Nanobody mutants against an HxlR family regulator

The target was an HxlR family transcriptional regulator from Clostridiaceae.

Target sequence: MYKIGDEQSMDNNKFKCPIESLSNILGKKWVFNIIWFLREDKKRFSEIQKYLEGCSRKVLSQQLDLLIENNIVINEKQEINNNLESYYYLSSNGLELLDIIERMIVWGEANLKCK

Starting nanobody, numbered sequentially along the chain: QVQLQESGGGLVQPGGSLRLSCAASGFTLGFFAMSWVRQAPGEGREWVSDINKDGSKTFYADSVKGRFTIARDNVKNTLYLLMDSLKSDDTAVYYCARKHRRDRGDEGAYSHWGQGTQVTVSS

All structures and effects described here were computed, and none was measured by experiment.

The first mutant changed F to L at position 31 in the binder's CDR1, and its predicted hold on the target loosened. Like phenylalanine, leucine lay against target W36 and E102 and made a backbone hydrogen bond to R39, so the contacts did not explain the loss. F31 stayed.

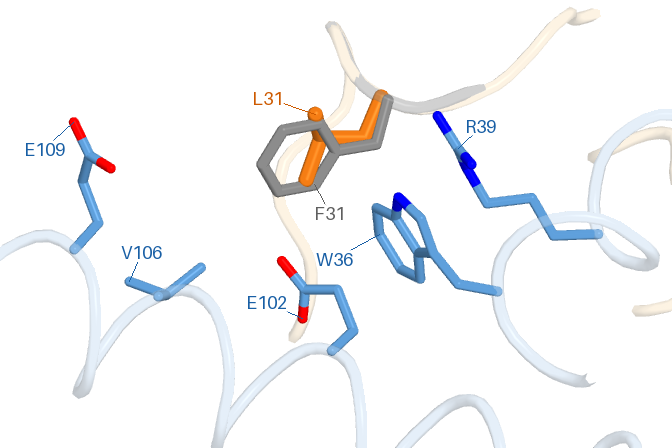
F to L at position 31, with the old side chain gray, the new one orange and target residues including W36, R39 and E102 blue. Only one of the repeated predictions is pictured each time, with dashes for its possible hydrogen bonds; the text counts only contacts that most of the models share.

Predicted affinity for R to K at position 101, in CDR3, stayed about the same. Arginine had only grazed target E40 and D41, whereas lysine rested on Y89. Gains and losses elsewhere may have cancelled: binder D106, for example, gained a salt bridge to target K42, while binder R102 lost one to D41. The parent was kept.

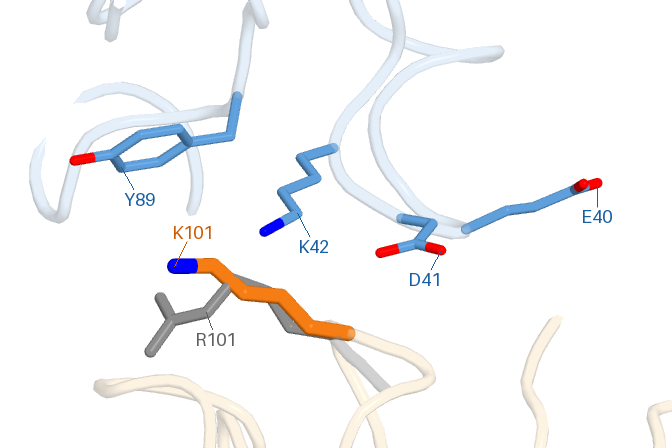
R to K at position 101, with target E40, D41, K42 and Y89.

My read on F to M at position 31 was a large loss in predicted affinity. Phenylalanine had sat against target W36 and E102, but the mutant could not be placed reliably on the target, leaving no contacts to compare. It was dropped.

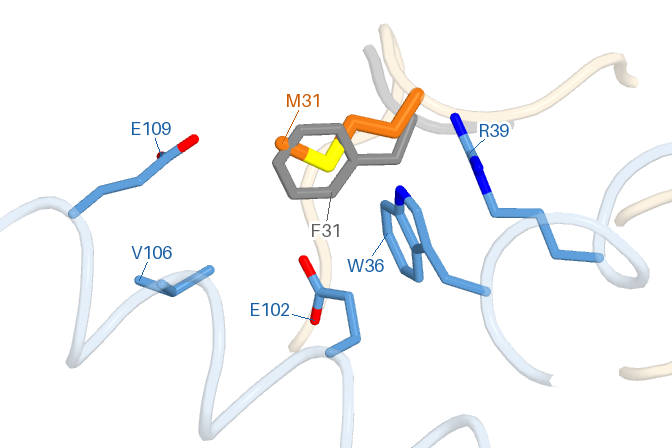
F to M at position 31, with target W36, R39 and E102.

With L to F at position 29, in CDR1, the modelled hold tightened, and this mutant became the parent. Neither residue made a consistent contact with the target. Binder H100 gained a hydrogen bond to the backbone of target R39, while binder D103 came near the similarly charged target E76. The benefit was presumably indirect, perhaps through better support of the loop.

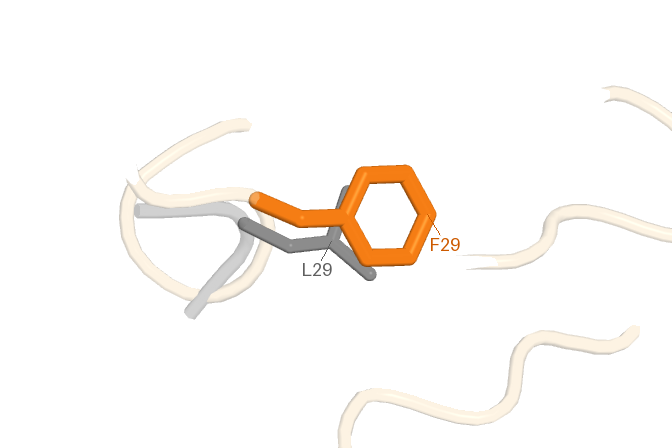
L to F at position 29, with no target residue near enough to draw.

Predicted affinity for K to Y at position 53, in CDR2, fell sharply. Lysine had been close to the positive target R39, and tyrosine instead leaned on E40. Several contacts formed elsewhere, but binder H112 lost its hydrogen bond to target D99. The bulky ring may have shifted the binder, though the contacts hardly accounted for so large a fall. K53 stayed.

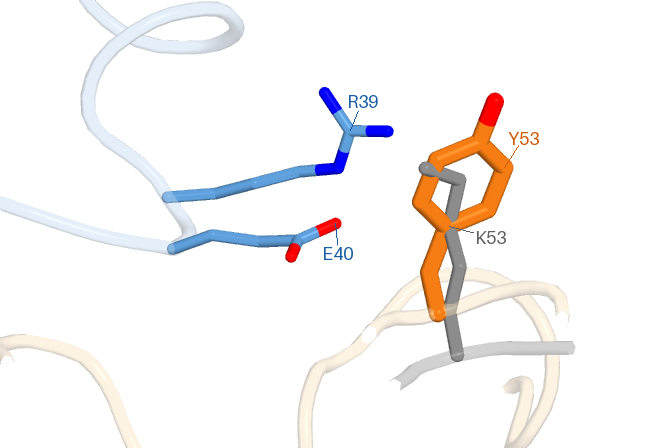
K to Y at position 53, with target R39 and E40.

I read R to S at position 102, in CDR3, as a gain in predicted affinity. Serine replaced arginine's salt bridge and packing at target D41 with a side-chain hydrogen bond, and kept the backbone one. Binder A33 and K53 also settled against target E40, with K53 adding a backbone hydrogen bond, which suggested that the smaller residue allowed a closer approach. S102 joined F29 in the parent.

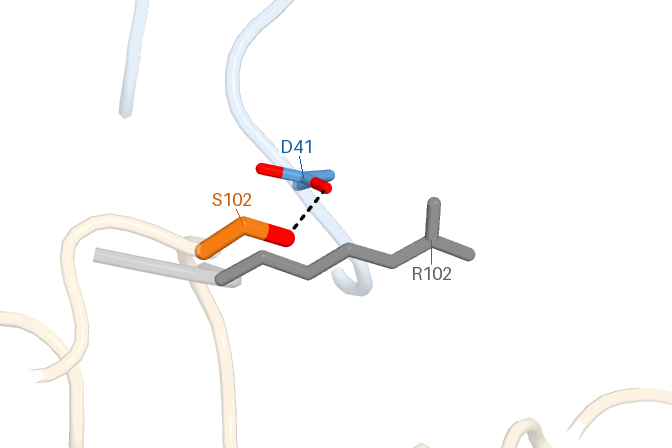
R to S at position 102, with target D41.

With K to P at position 53, the predicted grip was essentially unchanged. Proline still touched target E40 but gave up the salt bridge and backbone hydrogen bond to it, and a few contacts elsewhere also went. Removing a positive charge beside target R39 may have compensated. The mutation was not carried forward.

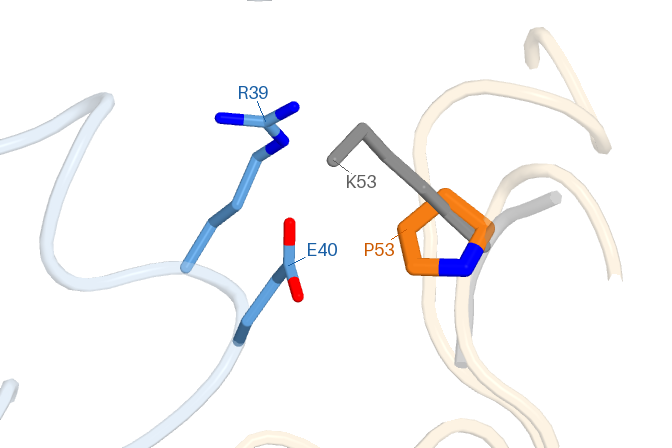
K to P at position 53, with target R39 and E40.

Computed affinity for H to V at position 100, in CDR3, went down. Histidine had lain against target R39 and L95, hydrogen bonded to the R39 backbone and paired its own backbone with that of D41. Valine kept only the L95 contact, and binder A33 and K53 lost contacts with target E40. Hydrophobic contact alone seemed insufficient, and H100 stayed.

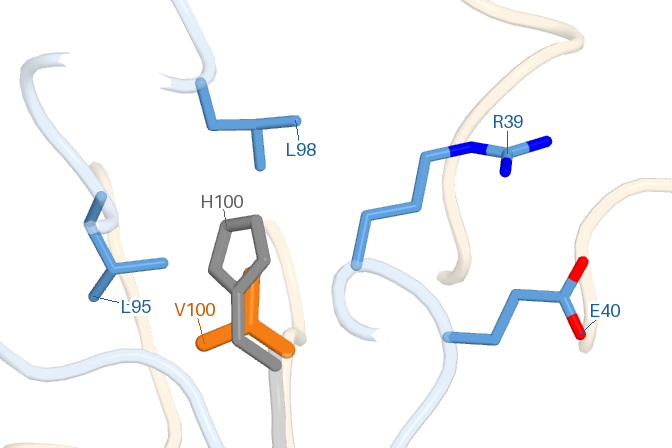
H to V at position 100, with target R39, E40, L95 and L98.

My reading of F to W at position 32, in CDR1, was a steep drop in expected affinity. Tryptophan still met target R39 and L98, but a hydrogen bond replaced the packing against E102. Binder A33 and K53 again lost contacts with target E40, so the larger ring may have pushed the neighbouring surface away. The parent stood.

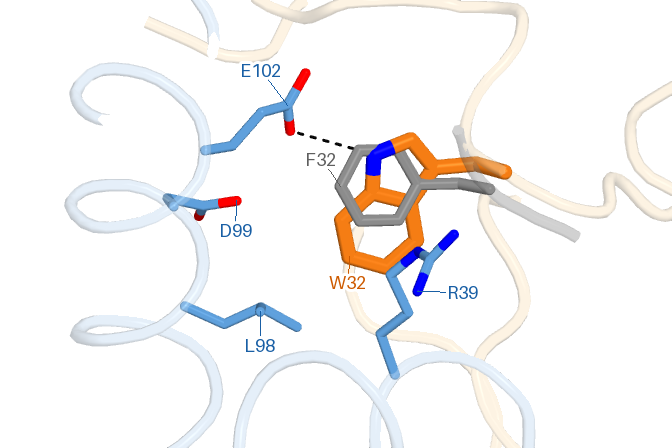
F to W at position 32, with target R39, L98, D99 and E102.

With D to W at position 103, in CDR3, the modelled hold became far weaker. Aspartate had formed a salt bridge with target K42, despite lying near the acidic E76. The mutant had no dependable docked structure, so lost charge and added bulk were only plausible causes. D103 was retained.

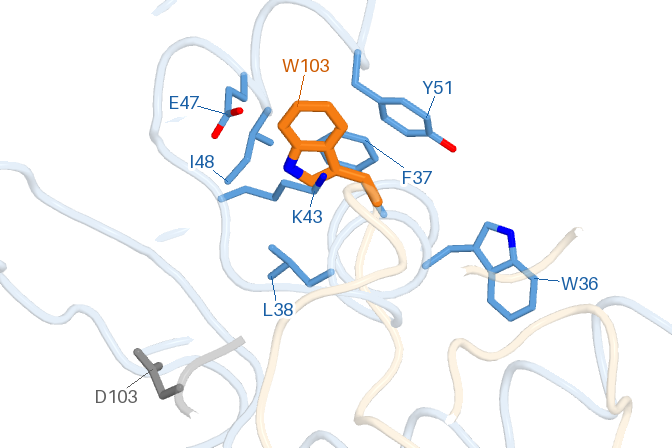
D to W at position 103, laid onto the parent's pose, with target residues including W36, F37, L38 and K43.

Predicted affinity for H to W at position 100 dropped steeply. The binding arrangement became too uncertain to interpret. Histidine had fitted against target R39 and L95, and a double ring may simply have been too large for that space. The mutant was set aside.

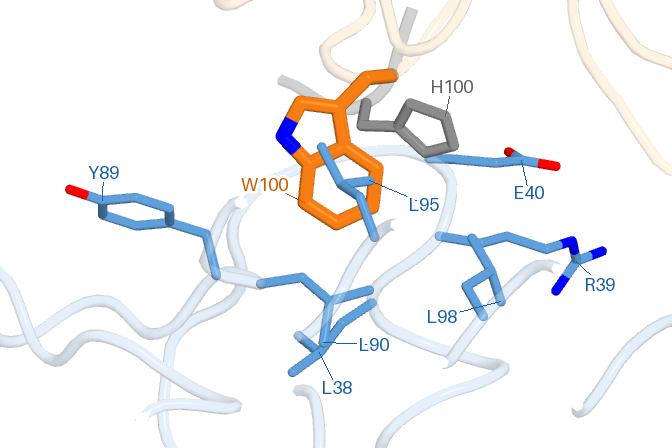
H to W at position 100, with target residues including L38, R39 and L95.

I read H to Q at position 100 as a large loss in computed affinity. Glutamine preserved the contact with target L95 and the backbone pairing with D41, but it left R39 and hydrogen bonded to the L38 backbone instead. Binder A33 and K53 also lost contacts with target E40. Polarity apparently could not substitute for the shape of histidine, which stayed.

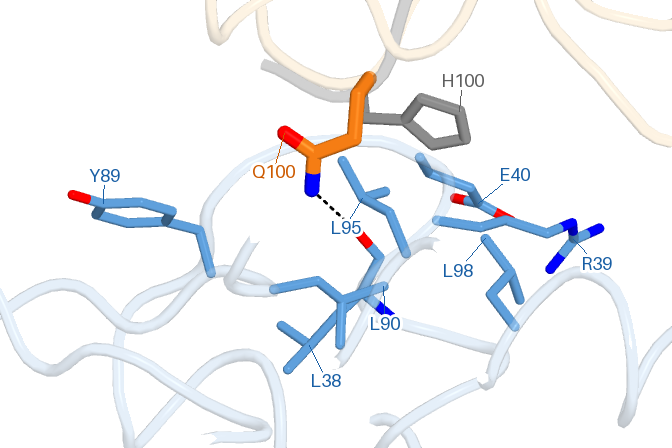
H to Q at position 100, with target residues including L38, R39 and L95.

With G to S at position 108, in CDR3, the predicted hold remained about level. Both residues only brushed target L95, consistent with a peripheral position. Binder H100 lost its packing against target R39 at no evident cost. The parent kept glycine.

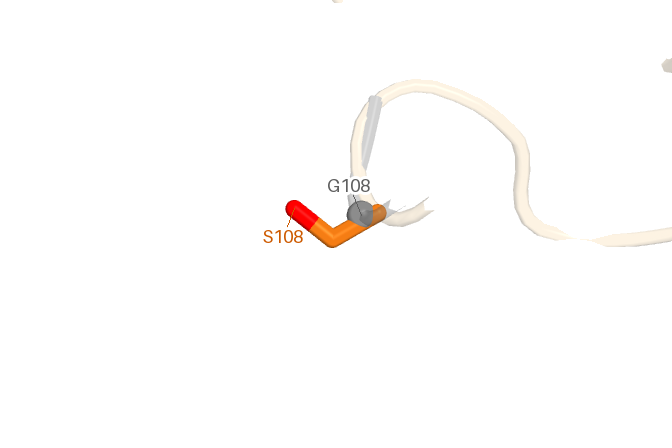
G to S at position 108, with no target residue near enough to draw.

Predicted affinity for S to Y at position 111, in CDR3, went up. Serine had touched only target L95, while tyrosine covered both L95 and E96. The broader contact with this helix probably outweighed the loss of binder A33's packing and K53's backbone hydrogen bond at target E40. Y111 was carried into the parent.

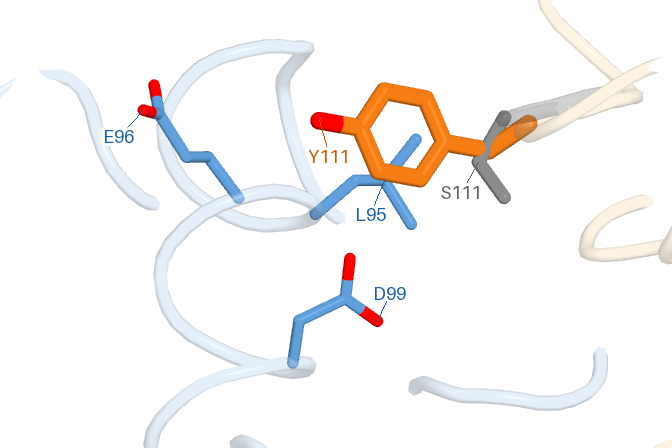
S to Y at position 111, with target L95, E96 and D99.

My read on F to Y at position 32 was a loss in modelled affinity. Tyrosine stayed against target R39 and E102 and added a hydrogen bond to E102, but it lost L98. Binder H100 also lost its backbone pairing with target D41. As with tryptophan, the new hydrogen bond seemed not to repay a disturbed fit, and F32 stayed.

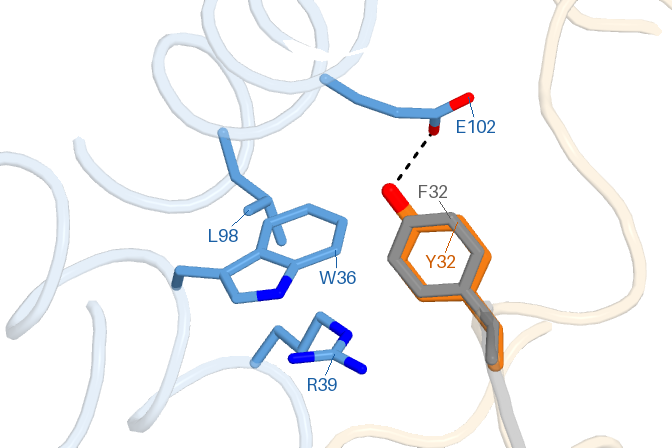
F to Y at position 32, with target W36, R39, L98 and E102.

With F to M at position 31, now on the parent carrying F29, S102 and Y111, the predicted hold barely changed. Methionine kept the contact with target W36 and the backbone hydrogen bond to R39 but lost E102, while binder F32 gained contact with W36. The same mutation had been very costly in the starting design, so the improved interface may have depended less on this ring. The parent was kept.

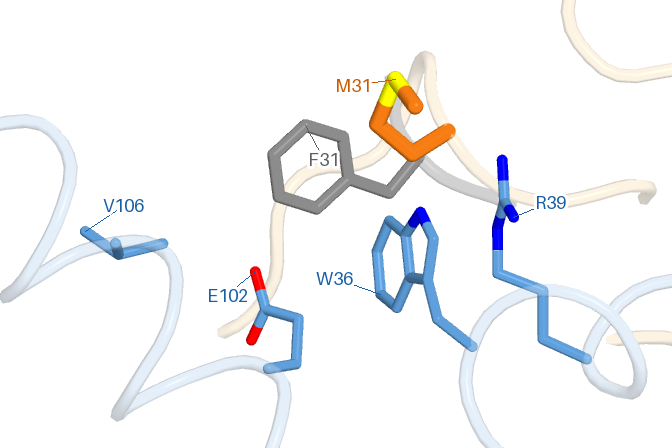
F to M at position 31, with target W36, R39, E102 and V106.

The best design combined L to F at position 29, R to S at position 102 and S to Y at position 111. It was predicted to bind far better than the start, with a confidently modelled interface.

Final sequence: QVQLQESGGGLVQPGGSLRLSCAASGFTFGFFAMSWVRQAPGEGREWVSDINKDGSKTFYADSVKGRFTIARDNVKNTLYLLMDSLKSDDTAVYYCARKHRSDRGDEGAYYHWGQGTQVTVSS

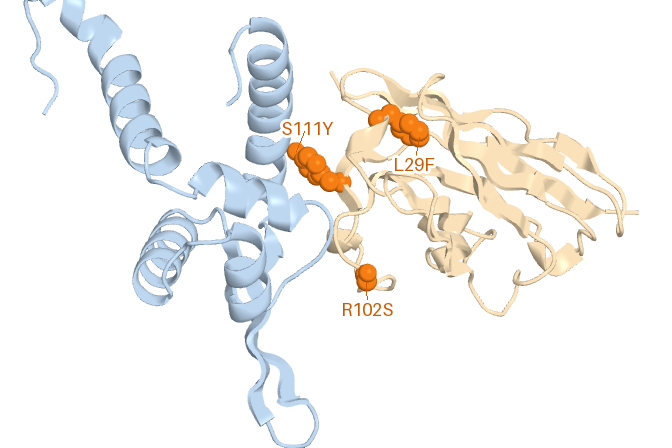
The final complex, with the target pale blue, the binder pale orange and the side chains that differ from the start as orange spheres.

Overall, the predictions favored a binder that covered the target's helical residues W36, R39, L95, L98 and E102 while hydrogen bonding to the loop from E40 to K42. Binder H100 linked these regions, and valine, glutamine and tryptophan all did worse there. Position 32 favored phenylalanine over rings with added bulk and polarity. Phenylalanine was also the safest choice at position 31, where tolerance of methionine depended on the parent.

Around that core, the predictions favored small, polar serine at 102 facing target D41, aspartate at 103 facing K42, tyrosine at 111 over L95 and E96, and phenylalanine at 29 outside the contact surface. Binder T28 bonded to target E102, and binder R98 and H112 to D99, but these were never varied. The mutations tried at 101 and 108 made little difference, as did proline at 53. The clearest things to avoid were replacing H100, tyrosine at 53, and tryptophan at 32 or 103.